Researcher: The target is an XRE-family helix-turn-helix transcriptional regulator from Paenochrobactrum.

Target sequence: MSSKSVLENIQNLVGHGVHIVQAVRQSLGYSIEELAVVCGLTSDEITLLENSDQVEPKKLARITSAAGFQPETIDKILVKAS

Starting nanobody, numbered sequentially: QVQLQESGGGLVQAGGSLRLSCTTSGLTLSYYILSWFRQAPGEEREFVGAIGGLYSSTDYADSVKGRFTISRDNAKNTFYLQMNSLKTEDTAVYYCAALGLSGTVSVENVKYWGQGTQVTVSS

A model of the two together, with the target as the first chain:
Amino acid sequence: MSSKSVLENIQNLVGHGVHIVQAVRQSLGYSIEELAVVCGLTSDEITLLENSDQVEPKKLARITSAAGFQPETIDKILVKAS
Amino acid sequence: QVQLQESGGGLVQAGGSLRLSCTTSGLTLSYYILSWFRQAPGEEREFVGAIGGLYSSTDYADSVKGRFTISRDNAKNTFYLQMNSLKTEDTAVYYCAALGLSGTVSVENVKYWGQGTQVTVSS
């Protein structure tokens, strides 16, 4: 999946109420375990993030970098009205 | 206990400016999406704009782009709506809001609402 296709899928999932971390993971085609390895986090940390209304900035930055996006790209998805 | 409180509303002439403030307690602002909505009588509450908690990216309703600016001061637990070139159609009750990380900015996804402040733009 190209970077544009991944971004479009993230936007679509978030537009349907999916948590941003879950949307990134699913659009990359990763399991929780795979995302954890790529991000340098634990599987428990990914699970916690996907179930949290807020996220520590450094952890979100690791996830956005793993997806191949600039940090502000994900921020822009989150601020869009649906 | 999370609380959001707007201030700075009032009466202003068309073409004028106002700055609204939303003072928060019980939040770490950088962890939330922060937004302003407004509601005119007989209408649904509508999106005005939002600012990202992490990187301060912004988005605005088309009707206010270029005229309104959202900013924040995390040290003061406060975020702002600077409204310039005001028009009579901007007359509404303005609400500040905080949202989590599930879904886009919409009334349904707001976690915490302020009480509202009236802005009235006279011709």

Modeller: All structures and outcomes here are computed, so experiments might show something different.

Researcher: Would mutating the binder's Tyr31 to His in CDR1 and Thr104 to Tyr in CDR3 hurt binding?

Modeller: No, the prediction shows no real effect. His31 keeps the old contacts and adds a hydrogen bond to target Gln54. Tyr104 trades hydrogen bonds with target Ser82 for one to the Gln11 backbone. Two hydrogen bonds disappear elsewhere, so gains and losses may cancel. The starting design remains the parent sequence.

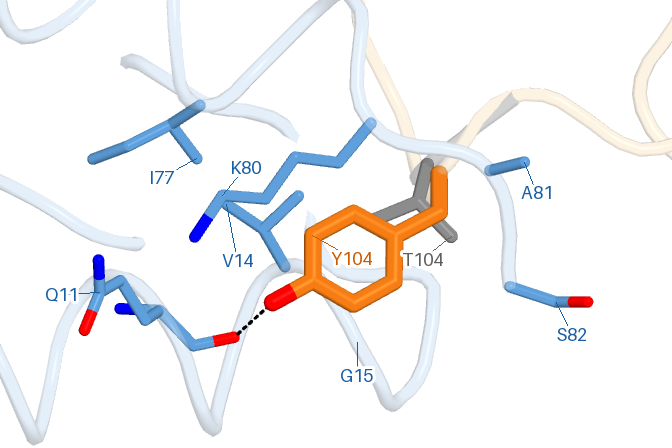
Thr104 to Tyr near target Gln11, Val14 and Ser82, with the old side chain gray, the new one orange and target residues blue. The close-ups each come from a single predicted structure, whose polar contacts are dashed; some don't hold up in repeat predictions, and the text doesn't count them.

Researcher: Does binding rise after Leu54 to Ile in CDR2?

Modeller: No, predicted binding stays flat. Both isomers lie against target Pro57 and Leu60, a nonpolar patch that apparently accepts either shape. A new backbone hydrogen bond to target Asp75 and a salt bridge from binder Asp59 to target Lys80 bring no clear gain. The parent sequence stands.

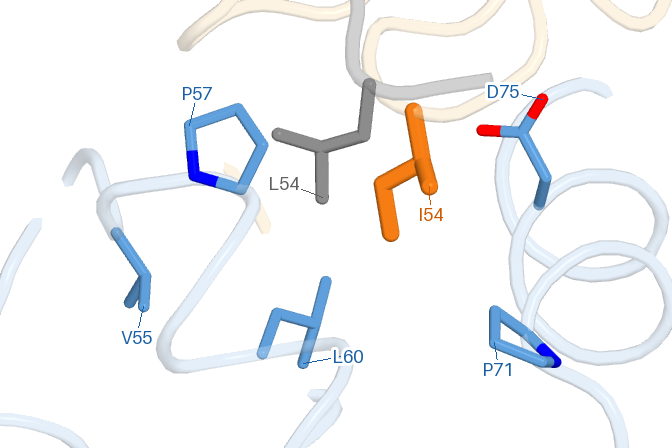
Leu54 to Ile beside target Pro57, Leu60 and Asp75.

Researcher: Would Tyr55 to Leu in CDR2, with Ser106 to Thr in CDR3, disrupt binding?

Modeller: No, predicted binding improves, and both mutations enter the parent sequence. Leu55 retains tyrosine's contacts with target Pro71, Glu72 and Asp75, while position 106 stays peripheral. Binder Leu54 now reaches target Ala61 and Pro71. The smaller leucine may let CDR2 settle better, but neither mutation is tested alone.

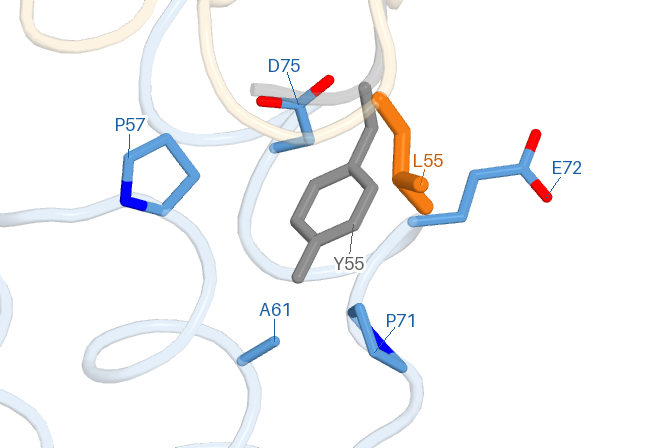
Tyr55 to Leu beside target Pro71, Glu72 and Asp75.

Researcher: Is Gly103 to Tyr in CDR3 beneficial, detrimental or neutral?

Modeller: Beneficial in the model, and it is carried forward. Glycine only grazes the target, whereas tyrosine lies against the loop of Gly17, Val18 and His19. Neighbouring binder Ser102 also gains a hydrogen bond to His19. The broad ring probably covers surface that glycine leaves exposed.

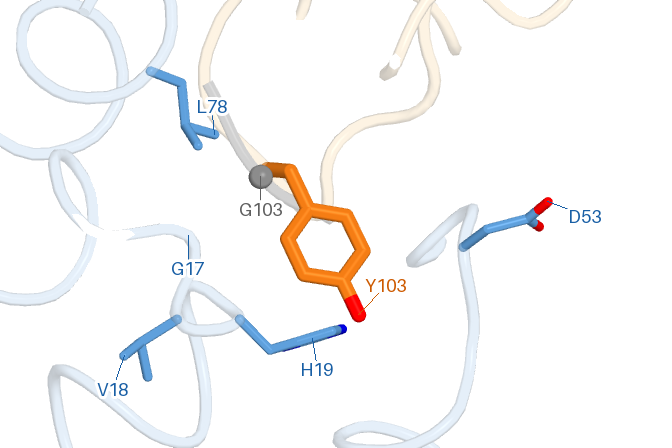
Gly103 to Tyr near target Gly17, Val18 and His19, with the old binder laid onto the new pose.

Researcher: Do Gly100 to Gln and Tyr103 to Asp, both in CDR3, make the association less stable?

Modeller: Yes, the predicted association is far less stable, so both are dropped. Gln100 gains contact with target Asp53, but Asp103 hardly meets the loop that tyrosine covers. Binder Ser102 loses hydrogen bonds to target His19 and Ser52. Losing the ring is a likely cause, though glutamine may also crowd CDR3.

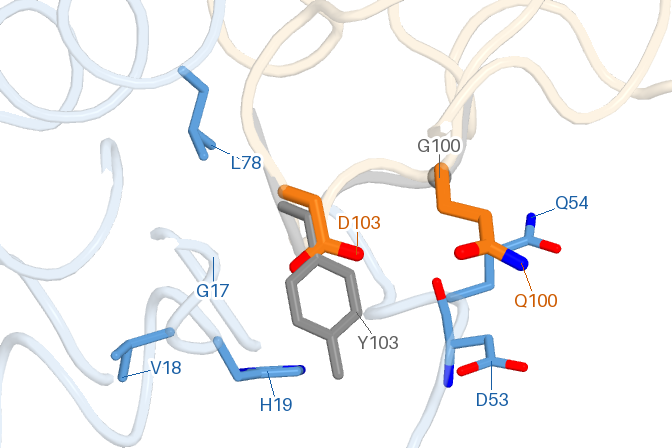
Tyr103 to Asp and Gly100 to Gln near target Gly17, His19 and Asp53.

Researcher: Would Leu101 to Ala and Thr104 to Ala in CDR3 hurt?

Modeller: Yes, they're predicted to hurt badly, and neither is kept. Leu101 rests on target Pro57, while alanine only brushes the surrounding residues. Ala104 still meets target Val14. Trimming both side chains to methyl groups probably leaves the interface underfilled.

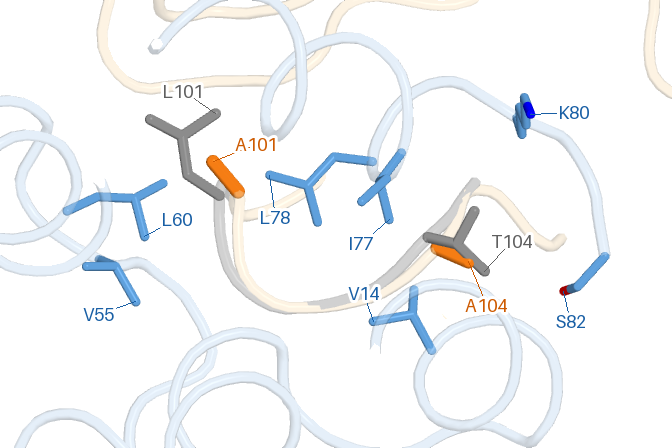
Leu101 to Ala and Thr104 to Ala near target Val14, Val55, Leu60 and Leu78.

Researcher: Does binding rise with Gly52 to Glu in CDR2 and Lys111 to Gln in CDR3?

Modeller: No, predicted binding falls sharply, and the parent sequence stays. The model cannot place this variant reliably, so only the old contacts offer clues. Gly52 sits near target Asp75 and Val79, where glutamate could bring crowding and charge repulsion. Neutral glutamine cannot reproduce Lys111's salt bridge to target Asp53.

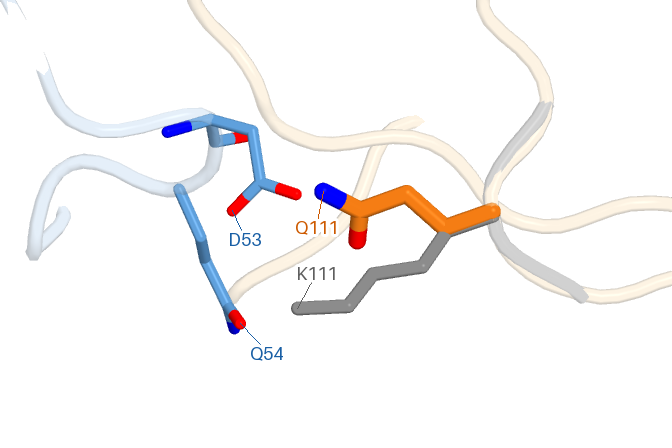
Lys111 to Gln near target Asp53 and Gln54, with the variant laid onto the earlier design's pose.

Researcher: Would Ala50 to Ser and Gly53 to Leu in CDR2 disrupt binding?

Modeller: Yes, modelled binding weakens, so neither is retained. Ser50 stays against target Val79 and adds a hydrogen bond to its backbone, while position 53 keeps its backbone bond to target Asp75. However, binder Leu101 leaves target Pro57, and Ser102 loses its His19 bond. Leucine's bulk may shift the fit, though serine could contribute.

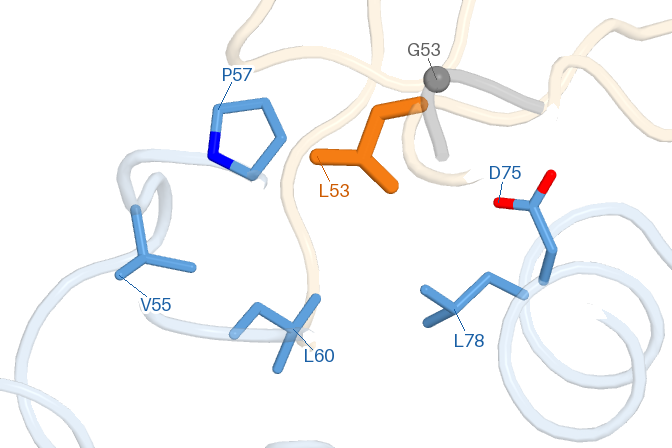
Gly53 to Leu near target Pro57, Leu60 and Asp75.

Researcher: How would you label Gly53 to Ala with Ser56 to Asp in CDR2: beneficial, detrimental or neutral?

Modeller: Beneficial, by prediction, and both join the parent sequence. Each position keeps its backbone hydrogen bond to target Asp75. Binder Leu54 gains contact with target Ile74, and Leu101 with target Leu60. Alanine is less flexible than glycine and might steady the loop, but the credit belongs to the pair.

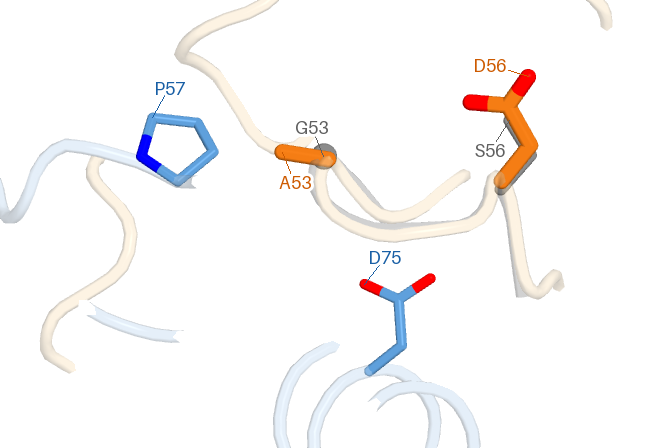
Gly53 to Ala and Ser56 to Asp near target Pro57 and Asp75.

Researcher: Do Tyr32 to Phe in CDR1 and Leu101 to Thr in CDR3 destabilize the association?

Modeller: No, computed stability is about the same, leaving the parent sequence unchanged. Phe32 has less contact with target Gln54. Thr101 gives up leucine's packing on target Pro57 and Leu60 but hydrogen-bonds to the Val55 backbone, which may compensate.

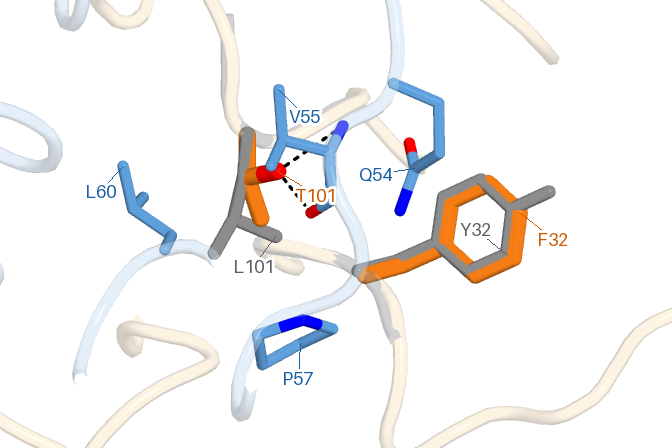
Leu101 to Thr and Tyr32 to Phe near target Gln54, Val55, Pro57 and Leu60.

Researcher: Would reverting Leu55 to Tyr and Tyr103 to Gly hurt?

Modeller: Yes, the predicted loss is large, and both are discarded. Tyr55 keeps the backbone bond to target Asp75 but lacks leucine's contact with Pro71. Gly103 leaves target Gly17 to His19 mostly uncovered. Since tyrosine at 103 helps on its own, its removal probably explains at least part of the loss.

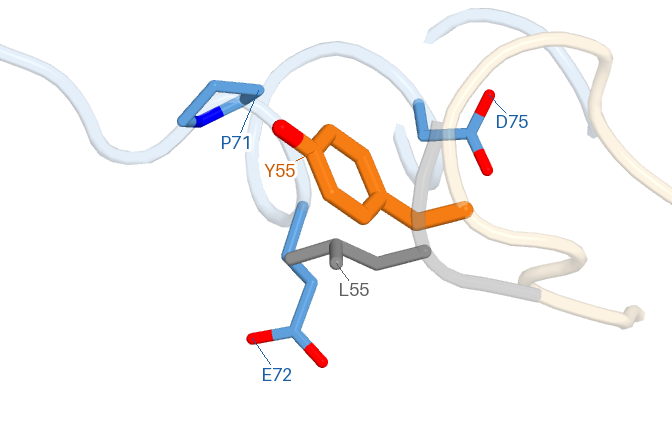
Leu55 to Tyr beside target Pro71, Glu72 and Asp75.

Researcher: Does binding rise after Asp56 to Arg with Tyr103 to Gly?

Modeller: No, it falls steeply in the model, so the parent sequence holds. Despite its positive charge, Arg56 makes only the same backbone bond to target Asp75. Gly103 forms a backbone hydrogen bond with target Val18, but the ring's packing is gone. That again points to position 103, without clearing arginine.

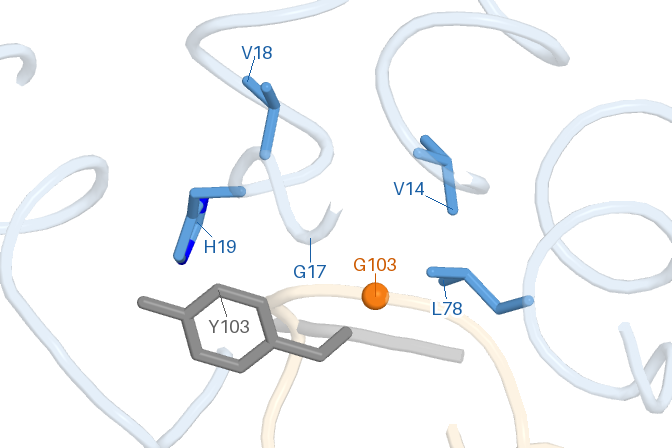
Tyr103 to Gly beside target Gly17, Val18 and His19.

Researcher: Would Tyr32 to Phe with Leu101 to Arg disrupt binding?

Modeller: Yes, predicted binding is severely disrupted, and the variant is set aside. Phe32 again skims target Gln54. Arg101 lies along target Gln54, Glu56 and Pro57 and bonds to the Val55 backbone, but loses Leu60. Phe32 is tolerated alongside Thr101, which implicates arginine. A long, charged side chain probably fits this partly nonpolar site poorly.

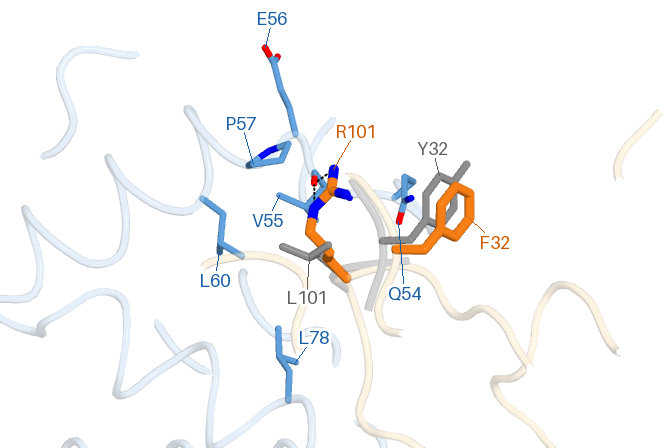
Leu101 to Arg and Tyr32 to Phe near target Gln54, Val55, Glu56 and Pro57.

Researcher: Which label fits Gly52 to Val in CDR2 with Thr104 to Asp in CDR3: beneficial, detrimental or neutral?

Modeller: Strongly detrimental in the prediction, so neither is adopted. No trustworthy pose emerges. Valine may not fit glycine's space near target Asp75 and Val79, and aspartate would put a charge where threonine meets the hydrophobic target residues Val14 and Leu78. Either could be responsible.

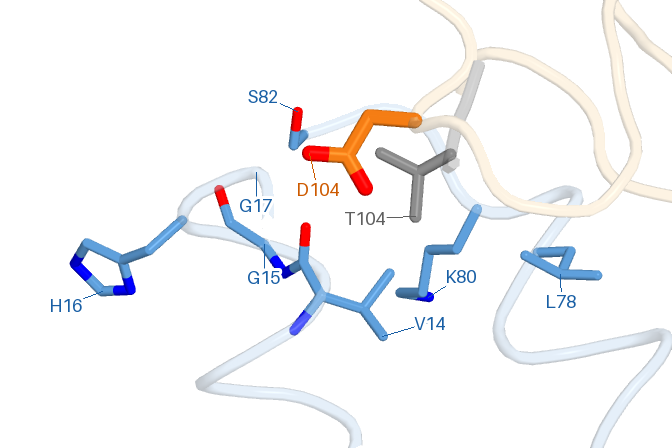
Thr104 to Asp near target Val14 and Leu78, with the variant laid onto the earlier design's pose.

Researcher: Do Gly100 to Ser and Val105 to Tyr in CDR3 make the complex less stable?

Modeller: Yes, it is predicted to be much less stable, and the parent sequence remains. Ser100 adds a hydrogen bond to the backbone of target Asp53. Tyr105, however, loses valine's backbone bond with target Leu78 and its packing on Val79. The ring may be too large for that close approach, although serine's share is unknown.

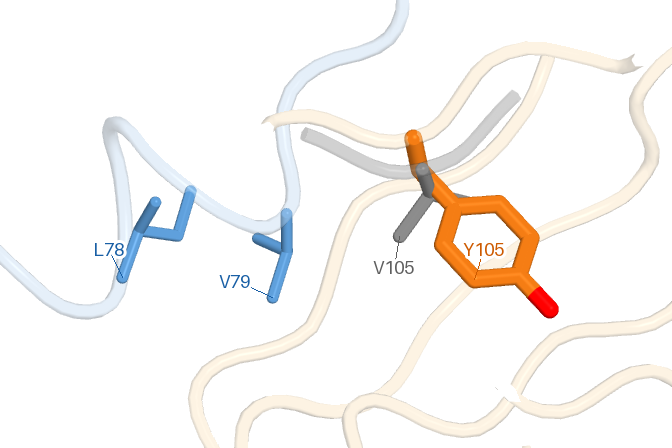
Val105 to Tyr beside target Leu78 and Val79.

Researcher: Would Tyr31 to Asp in CDR1 with Leu54 to Ile in CDR2 hurt?

Modeller: No, likely no real effect on predicted binding, and neither is carried forward. Asp31 loses contact with target Glu56 but keeps Pro57 and the backbone bond to Gln54. Ile54 exchanges target Ile74 for Leu60 and Pro71. Both positions seem fairly accommodating.

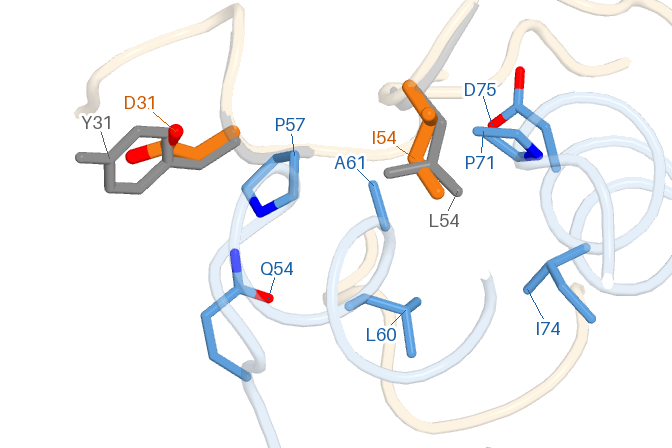
Leu54 to Ile and Tyr31 to Asp near target Gln54, Pro57, Leu60 and Asp75.

Researcher: Which design comes out best?

Modeller: The one carrying Gly53 to Ala, Tyr55 to Leu, Ser56 to Asp, Gly103 to Tyr and Ser106 to Thr. It is predicted to bind far better than the start, with a confidently modelled interface.

Final sequence: QVQLQESGGGLVQAGGSLRLSCTTSGLTLSYYILSWFRQAPGEEREFVGAIGALLDSTDYADSVKGRFTISRDNAKNTFYLQMNSLKTEDTAVYYCAALGLSYTVTVENVKYWGQGTQVTVSS

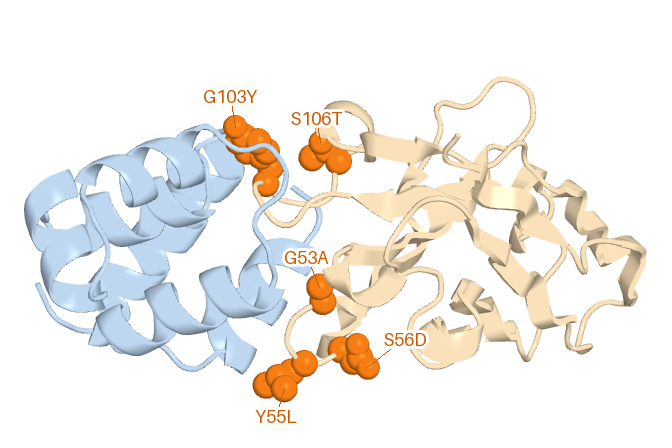
The whole final complex, with the target pale blue, the binder pale orange and side chains that differ from the start as orange spheres.

Researcher: What does this target want from a binder?

Modeller: The predictions favor a CDR2 whose backbone at positions 53 to 57 hydrogen-bonds to target Asp75, with glycine at 52, a small residue at 53, leucine or isoleucine at 54, and Leu55 against target Pro71.

In CDR3, the best-supported choice is Tyr103 over target Gly17 to His19. Beside it, Ser102 supplies hydrogen bonds, and compact Thr104 and Val105 meet target Val14, Leu78 and Val79. Position 101 suits leucine, or threonine with Phe32, and Lys111 pairs with target Asp53. Position 31 appears more permissive.

Avoid removing the ring at 103 or placing arginine at 101. Enlarging Gly52 or Gly100, Leu53, alanines at 101 and 104, Asp104, Tyr105 and losing Lys111 also look risky, though each appears only in a paired mutation.